Client: The target is an exonuclease domain-containing protein from a crab (Eubrachyura): MSSDCSKDPEEGESMKEGMDSEEEEDAEDLGEEEEEDDEMDSDEEAEDPSLKEKIAWVDVETSGLDVDQDTIMEVAVVVTNSLLNVIAESPNLVLKVEDRLITNMKQPYQDQHTKTGLIERCKKSSLSLKAAEDQLLKFLGDHTEKDKTPLAGNSVNADKKKFLVKYLPRVMEHLQDRVVDVKSVKELCKSWYPDEFNSAPIPNESNTQVIERVRESIEELKYYKATLCNAVNVQL

The starting nanobody is: QVQLQESGGGLVQAGGSLRLSCAASGSITSIDKMGWYRQAPGKQREFVAISTRVEIVSAGSVKGRFTISRDNAKNTVYLQMNSLEPEDTAVYYCNVWTLTAKYWGQGTQVTVSA

Modelled complex:
Amino acid sequence: MSSDCSKDPEEGESMKEGMDSEEEEDAEDLGEEEEEDDEMDSDEEAEDPSLKEKIAWVDVETSGLDVDQDTIMEVAVVVTNSLLNVIAESPNLVLKVEDRLITNMKQPYQDQHTKTGLIERCKKSSLSLKAAEDQLLKFLGDHTEKDKTPLAGNSVNADKKKFLVKYLPRVMEHLQDRVVDVKSVKELCKSWYPDEFNSAPIPNESNTQVIERVRESIEELKYYKATLCNAVNVQL
Amino acid sequence: QVQLQESGGGLVQAGGSLRLSCAASGSITSIDKMGWYRQAPGKQREFVAISTRVEIVSAGSVKGRFTISRDNAKNTVYLQMNSLEPEDTAVYYCNVWTLTAKYWGQGTQVTVSA
Repeated sequence: MSSDCSKDPEEGESMKEGMDSEEEEDAEDLGEEEEEDDEMDSDEEAEDPSLKEKIAWVDVETSGLDVDQDTIMEVAVVVTNSLLNVIAESPNLVLKVEDRLITNMKQPYQDQHTKTGLIERCKKSSLSLKAAEDQLLKFLGDHTEKDKTPLAGNSVNADKKKFLVKYLPRVMEHLQDRVVDVKSVKELCKSWYPDEFNSAPIPNESNTQVIERVRESIEELKYYKATLCNAVNVQL
Repeated sequence: QVQLQESGGGLVQAGGSLRLSCAASGSITSIDKMGWYRQAPGKQREFVAISTRVEIVSAGSVKGRFTISRDNAKNTVYLQMNSLEPEDTAVYYCNVWTLTAKYWGQGTQVTVSA
């Protein structure tokens, strides 16, 4: 695997009362911990407070790298719980893009978006940026509470976040200022668990829509969670 | 000093089924994860499925066709492989994590003929 450091300009975001003297005195205090075993069963997901915490997975496709000259062309959001199970998916939103932006798009982006068909989908779309953001806010409001949900994605803490802040400011205001970036976990896996890094599932190159990339990012993080972490109930 | 005994590999026609088993024995205090990886000739070993104490995760390429399960009393993990395709041809390796170490089986060959 070649190094990917040229793709992501990663910066450190991220980087008492003694009333109970008559109690059964002995190791019975340890026996009261048996409830933790019951909570490790997955069938209690809906009642576990940690499963109320949501994560908003966001990805975009843009017309280029310059947030001042370029725009979002495609966006999708998926909400998961803290165990990475999908709760809901937004539509895959393709935005109308002015012909002037398509004509002025730099060659690598124009070639890519022609190959995937995104340019043609944008030409056929009637969805404005404002209307797309209204849909995403309704979606997020239906599934998350304001200021309770971090942003997640793959390489999301770089150029993509700048576009989200500029073009989807109400979405970003709804989310917490916390980021779960799969790229960071991947880099640590490469360093600490090279066998597991090399065995990770490969993205499907035929997946050209943003929502498909979001799903793959979620599955990638699920892989790292299952293979790299001990199976513990973190809500103890 | 954990020993892994794999079984259940073999030759099968496309569309067929196999069930792999891997039993762990020896000086173990607690098994955390049990899983399956596979390696086709000339390729990297790739993840297939894993069972932790709380969840099961499978690679997208095998979801719906392969089912992992485990019997904690016997320290044994299984891989039920249905709707096999020639692309599933590989050596399948059992992988077991205790709290202190990772162990690999010797592998069992699965060959799926067209």

How does it sit?

Consultant: It lies against a mostly helical patch near the target's C-terminus. Every structure here is computed, and each change in binding is a model's judgment of the interface, not a measurement. Residues are numbered sequentially, without an antibody scheme.

The binder's framework residues Y37, R45 and F47 gather around target S199. In CDR2, I50, T52 and V57 rest against target A226, while E55 forms a salt bridge with K225. CDR1's K33 hydrogen-bonds to the target backbone at T227 and C229. In CDR3, W97 meets target Y193, and K102 pairs with D195 and E196.

Client: The first round makes V54E and A59L in CDR2, plus W97I in CDR3. What happens?

Consultant: Predicted affinity is about unchanged. Binder E54 hydrogen-bonds to the target's V232 backbone, and L59 reaches P201. However, I97 gives up Y193, and the binder's K33 and K102 lose their links to T227 and D195, respectively. Gains and losses may cancel, and the start remains the baseline.

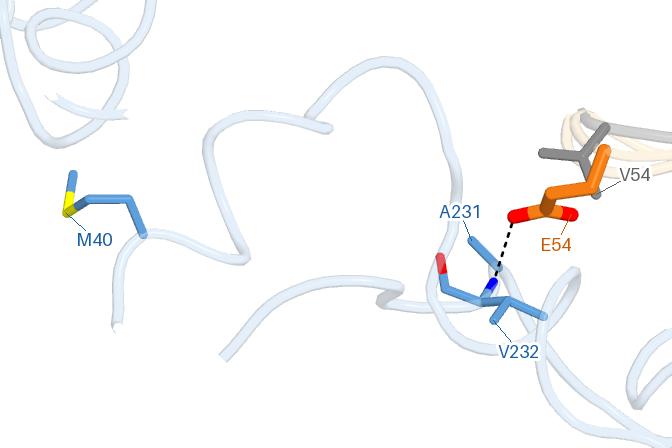
V54E near target M40, A231 and V232, with the old side chain gray, the new one orange and target residues blue. Dashes in these pictures mark polar contacts in a single prediction; the discussion ignores those that don't recur across predictions.

Client: What about D32E in CDR1, with I50V and K102A?

Consultant: The modelled interface deteriorates sharply, leaving no reliable pose. Alanine cannot keep K102's salt bridges to target D195 and E196, and valine offers less bulk against A226 and T227. Either could matter, as could lengthening binder D32 beside target N230.

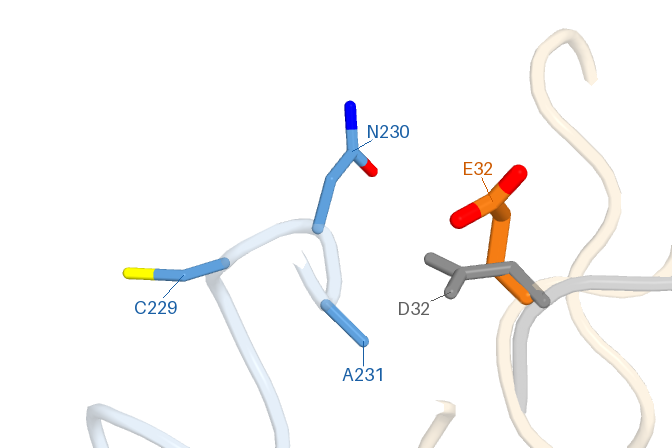
D32E overlaid on the baseline pose, near target C229, N230 and A231.

Client: And D32Y, V54T and V57N?

Consultant: These are predicted to weaken binding greatly, and the binder's placement becomes uncertain. Its D32 and V54 only graze the target, but V57 sits against A226, where a polar amide may be a poor substitute for hydrocarbon.

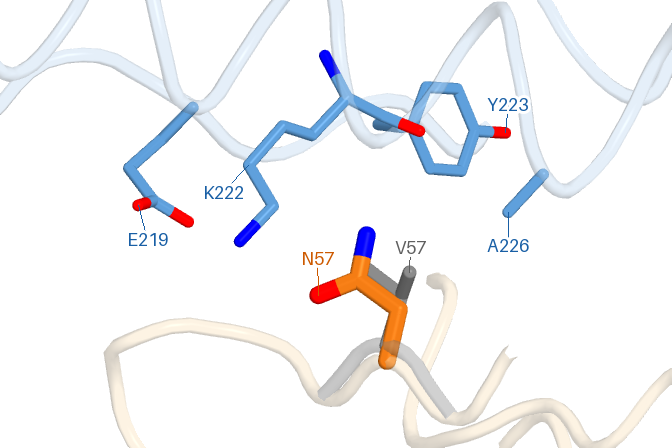
V57N overlaid on the baseline pose, near target K222, Y223 and A226.

Client: Next come I31G in CDR1, V54E and K102R.

Consultant: Predicted affinity decreases steeply, with no dependable pose. Binder I31 has no stable contact to lose, and V54E was tolerated earlier. Arginine keeps the positive charge, but its broader tip may fit target D195 and E196 less well.

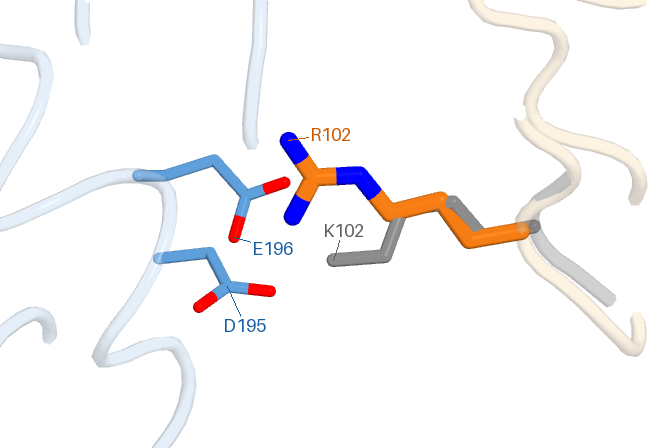
K102R overlaid on the baseline pose, beside target D195 and E196.

Client: Suppose K102R comes with I50V and E55S instead?

Consultant: The modelled interface deteriorates badly, and the model cannot place the binder. Serine cannot reproduce E55's salt bridge to target K225. Both other swaps have appeared in earlier losses, so the blame cannot be assigned.

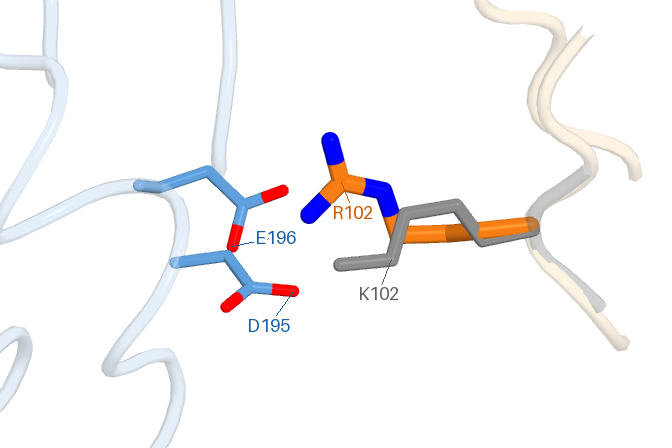
K102R from this combination, overlaid on the baseline pose by target D195 and E196.

Client: How do D32Y, K33Y and, in CDR2, R53S fare?

Consultant: They are predicted to weaken binding severely, with no clear pose. Binder R53 only skims target A231, whereas K33 donates hydrogen bonds to the backbone at T227 and C229. A rigid tyrosine probably cannot reach those carbonyls as a flexible lysine does.

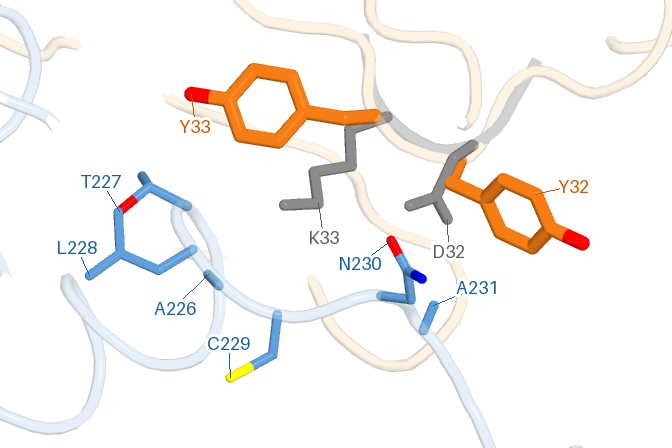
K33Y and D32Y overlaid on the baseline pose, along target A226 to A231.

Client: What of V54E, E55Q and I56D, all in CDR2?

Consultant: Predicted affinity increases, and all three enter the baseline. The pose shifts, and binder E54 takes over the salt bridge to target K225, while Q55 lightly touches L83, N85 and K222. D56 makes no lasting contact. Binder K33 gains a bond to the A226 backbone, though K102 loses D195. Since V54E brought no gain in earlier combinations, its value may depend on these neighbouring swaps.

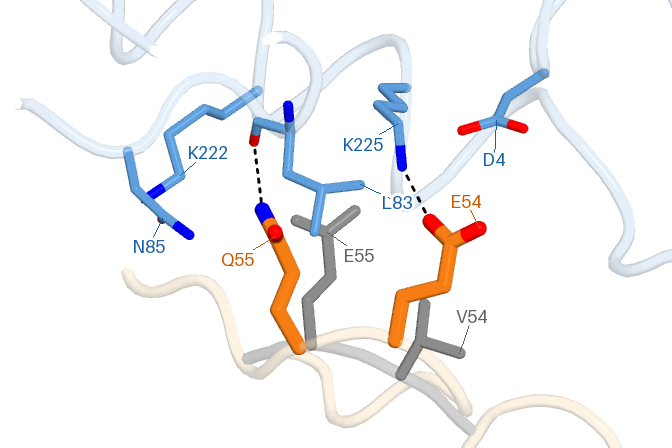
V54E and E55Q near target L83, N85, K222 and K225, with the old binder overlaid on the new pose.

Client: From there, D32V and E54Y?

Consultant: The modelled interface deteriorates heavily, and no trustworthy pose emerges. In the baseline, binder D32 hydrogen-bonds to the target's A231 backbone and E54 pairs with K225. Valine has no polar side chain and tyrosine no charge, so both links are presumably forfeited.

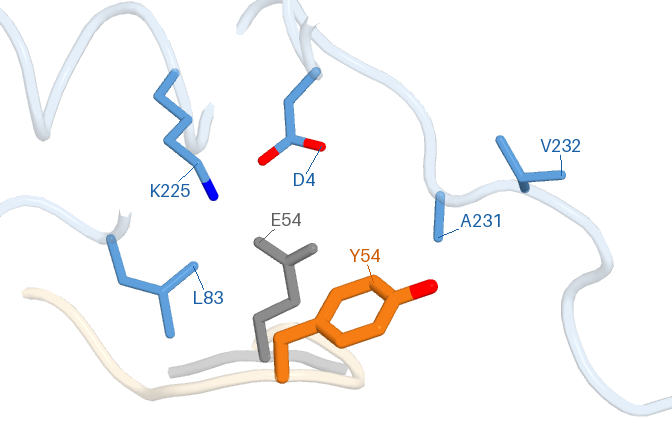
E54Y overlaid on the baseline pose, near target L83, K225 and V232.

Client: And K33P, V57W and CDR3's L99K?

Consultant: Predicted affinity decreases dramatically, and the pose is unresolved. Proline cannot supply K33's hydrogen bonds to the target backbone. Tryptophan may crowd K222 and A226, where V57 fits, and lysine puts a charge where L99 meets hydrophobic V234.

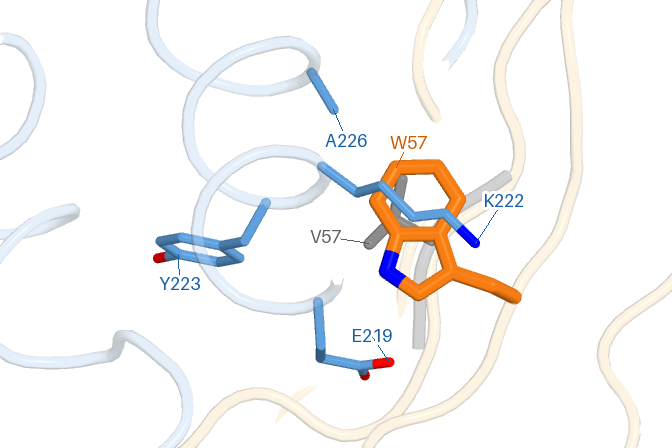
V57W among target E219, K222, Y223 and A226.

Client: What follows from I31W, Q55N and CDR2's S58Q?

Consultant: They are predicted to weaken binding substantially. Binder W31 finds target N233 and L236, but the pose moves, the shorter N55 loses touch with L83, N85 and K222, and V57 leaves K222. Q58, like the serine, just brushes E219. The new peripheral contact apparently cannot offset a loosened CDR2.

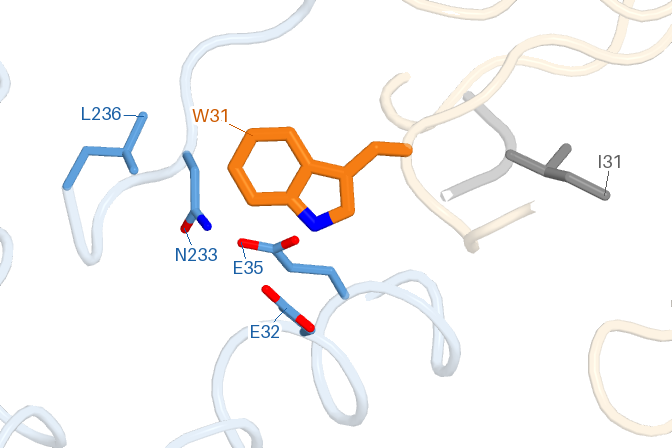
I31W near target N233 and L236, with the old binder overlaid on the new pose.

Client: How about T29N in CDR1, with L99I?

Consultant: The modelled interface holds steady, and the baseline stays. Binder position 29 makes no regular contact either way, and isoleucine preserves leucine's hydrophobic contact with target V234.

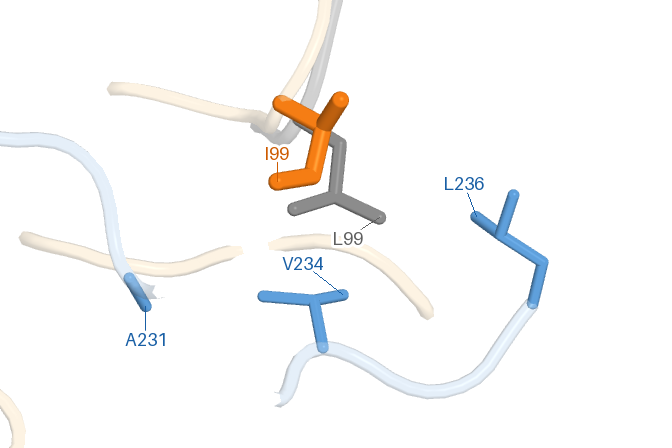
L99I near target A231, V234 and L236.

Client: Then D32R, with L99Y and T100L in CDR3?

Consultant: Predicted affinity decreases markedly, without a credible pose. Arginine reverses the charge of binder D32 and probably breaks its bond to the A231 backbone, while tyrosine adds bulk at target V234. Binder T100 has no steady contact to lose.

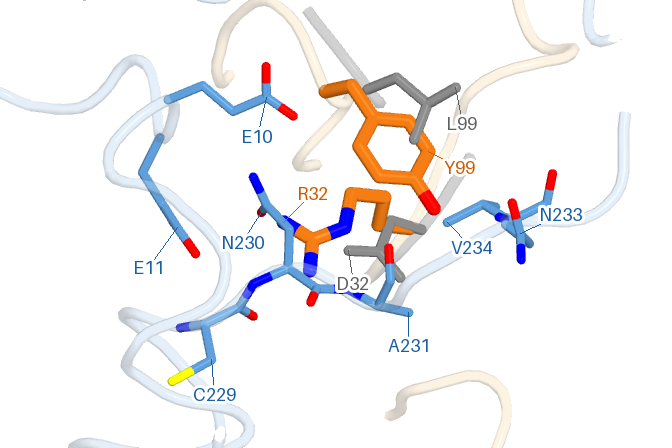
L99Y and D32R overlaid on the baseline pose, near target N230, A231 and V234.

Client: What do W97K and A101G do in CDR3?

Consultant: They are predicted to leave binding much the same, so neither is kept. The baseline's W97 only grazes target E196 and T227. In a shifted pose, K97 forms a salt bridge with the former and bonds to the latter's backbone, while G101 stays clear. Binder K102 regains D195, but K33 loses its T227 hydrogen bond. The binder may largely be trading one lysine's bond for another's.

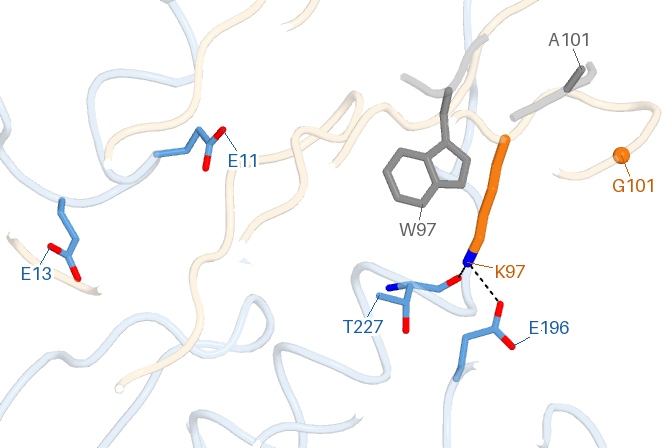
W97K and A101G, with target E11, E13, E196 and T227.

Client: And R53A, together with A59L and W97I?

Consultant: The modelled interface improves, making this the baseline. The pose shifts, binder L59 settles against target P201 as F47 leaves it, and G60's backbone bonds to E219. A53 keeps only a faint touch on A231, I97 has no steady partner, and K33 loses its A226 and T227 bonds. Leucine suits proline's nonpolar ring, but A59L and W97I also appeared in the neutral first round, so context probably matters.

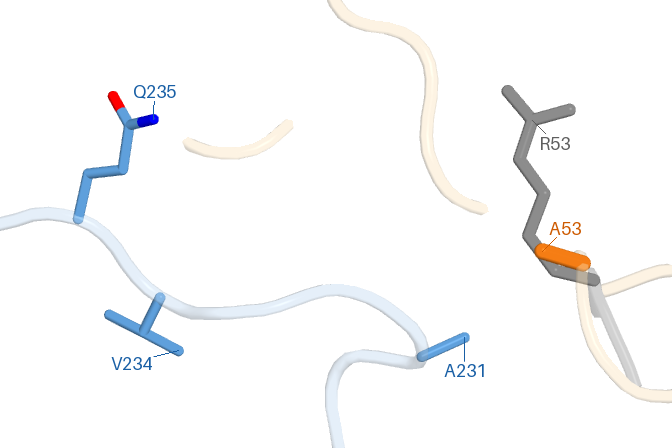
R53A near target A231, V234 and Q235.

Client: What if A53G and L59I follow?

Consultant: Predicted affinity decreases by a wide margin. Binder G53 loses the faint A231 contact, and although I59 still meets target P201, G60's bond to E219 disappears. A new hydrogen bond from Q55 to K225 does not compensate. Isoleucine's branching near the backbone, or glycine's flexibility, may unsettle CDR2.

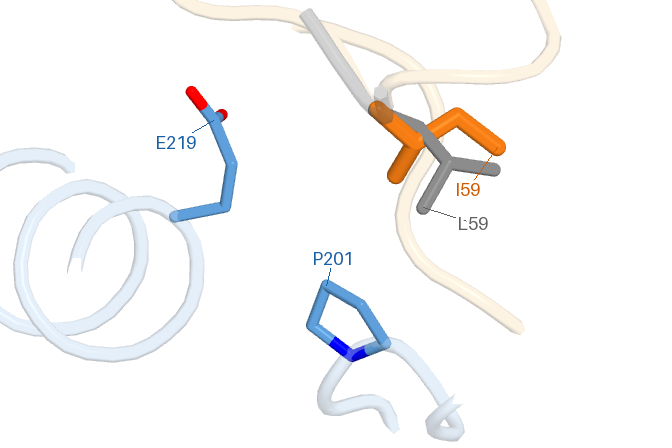
L59I beside target P201 and E219.

Client: How about I31G with L99M?

Consultant: The pair is predicted to strengthen binding and joins the baseline. Binder L99 has by now no stable contact, whereas flexible M99 lies against target N230. The pose shifts, K33 regains the A226 backbone, and I50 leaves T227. Position 31 touches nothing consistently before or after, so any contribution from glycine is presumably indirect.

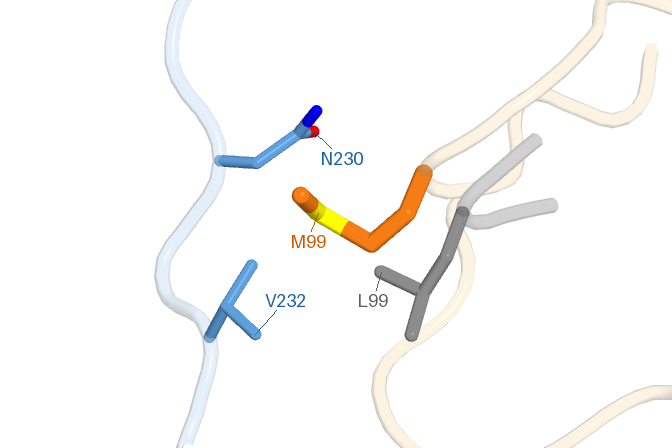
L99M near target N230 and V232.

Client: Which design comes out best overall?

Consultant: That one, with predicted affinity far above the start and a confidently modelled interface. It carries I31G, R53A, V54E, E55Q, I56D, A59L, W97I and L99M.

Its sequence is: QVQLQESGGGLVQAGGSLRLSCAASGSITSGDKMGWYRQAPGKQREFVAISTAEQDVSLGSVKGRFTISRDNAKNTVYLQMNSLEPEDTAVYYCNVITMTAKYWGQGTQVTVSA

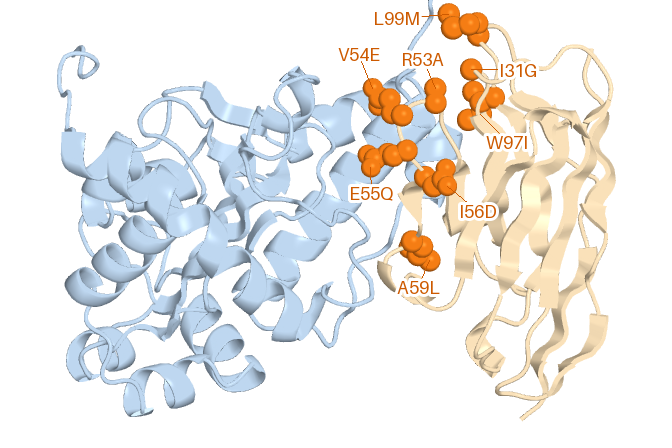
The final complex, with the target pale blue, the binder pale orange and the changed side chains as orange spheres.

Client: So what does this target want from a binder?

Consultant: The predictions favor keeping the binder's Y37, R45 and F47 around target S199, with lysine at 33 for the backbone at A226 and C229, and lysine at 102 for E196. In CDR2, they favor compact T52 and V57 against A226, an acid at 54 facing K225, glutamine at 55 hydrogen-bonding to L83 and N85, and leucine at 59 on P201, with G60's backbone reaching E219. Methionine at 99 adds contact with N230.

They argue against replacing binder D32, K33 or K102, shortening I50, or putting a polar or bulky residue at 57. Even the conservative K102R, Q55N and L59I appear only in designs predicted to bind far more weakly. Because every swap came with others, these preferences rest on combinations, and none is established for a single residue.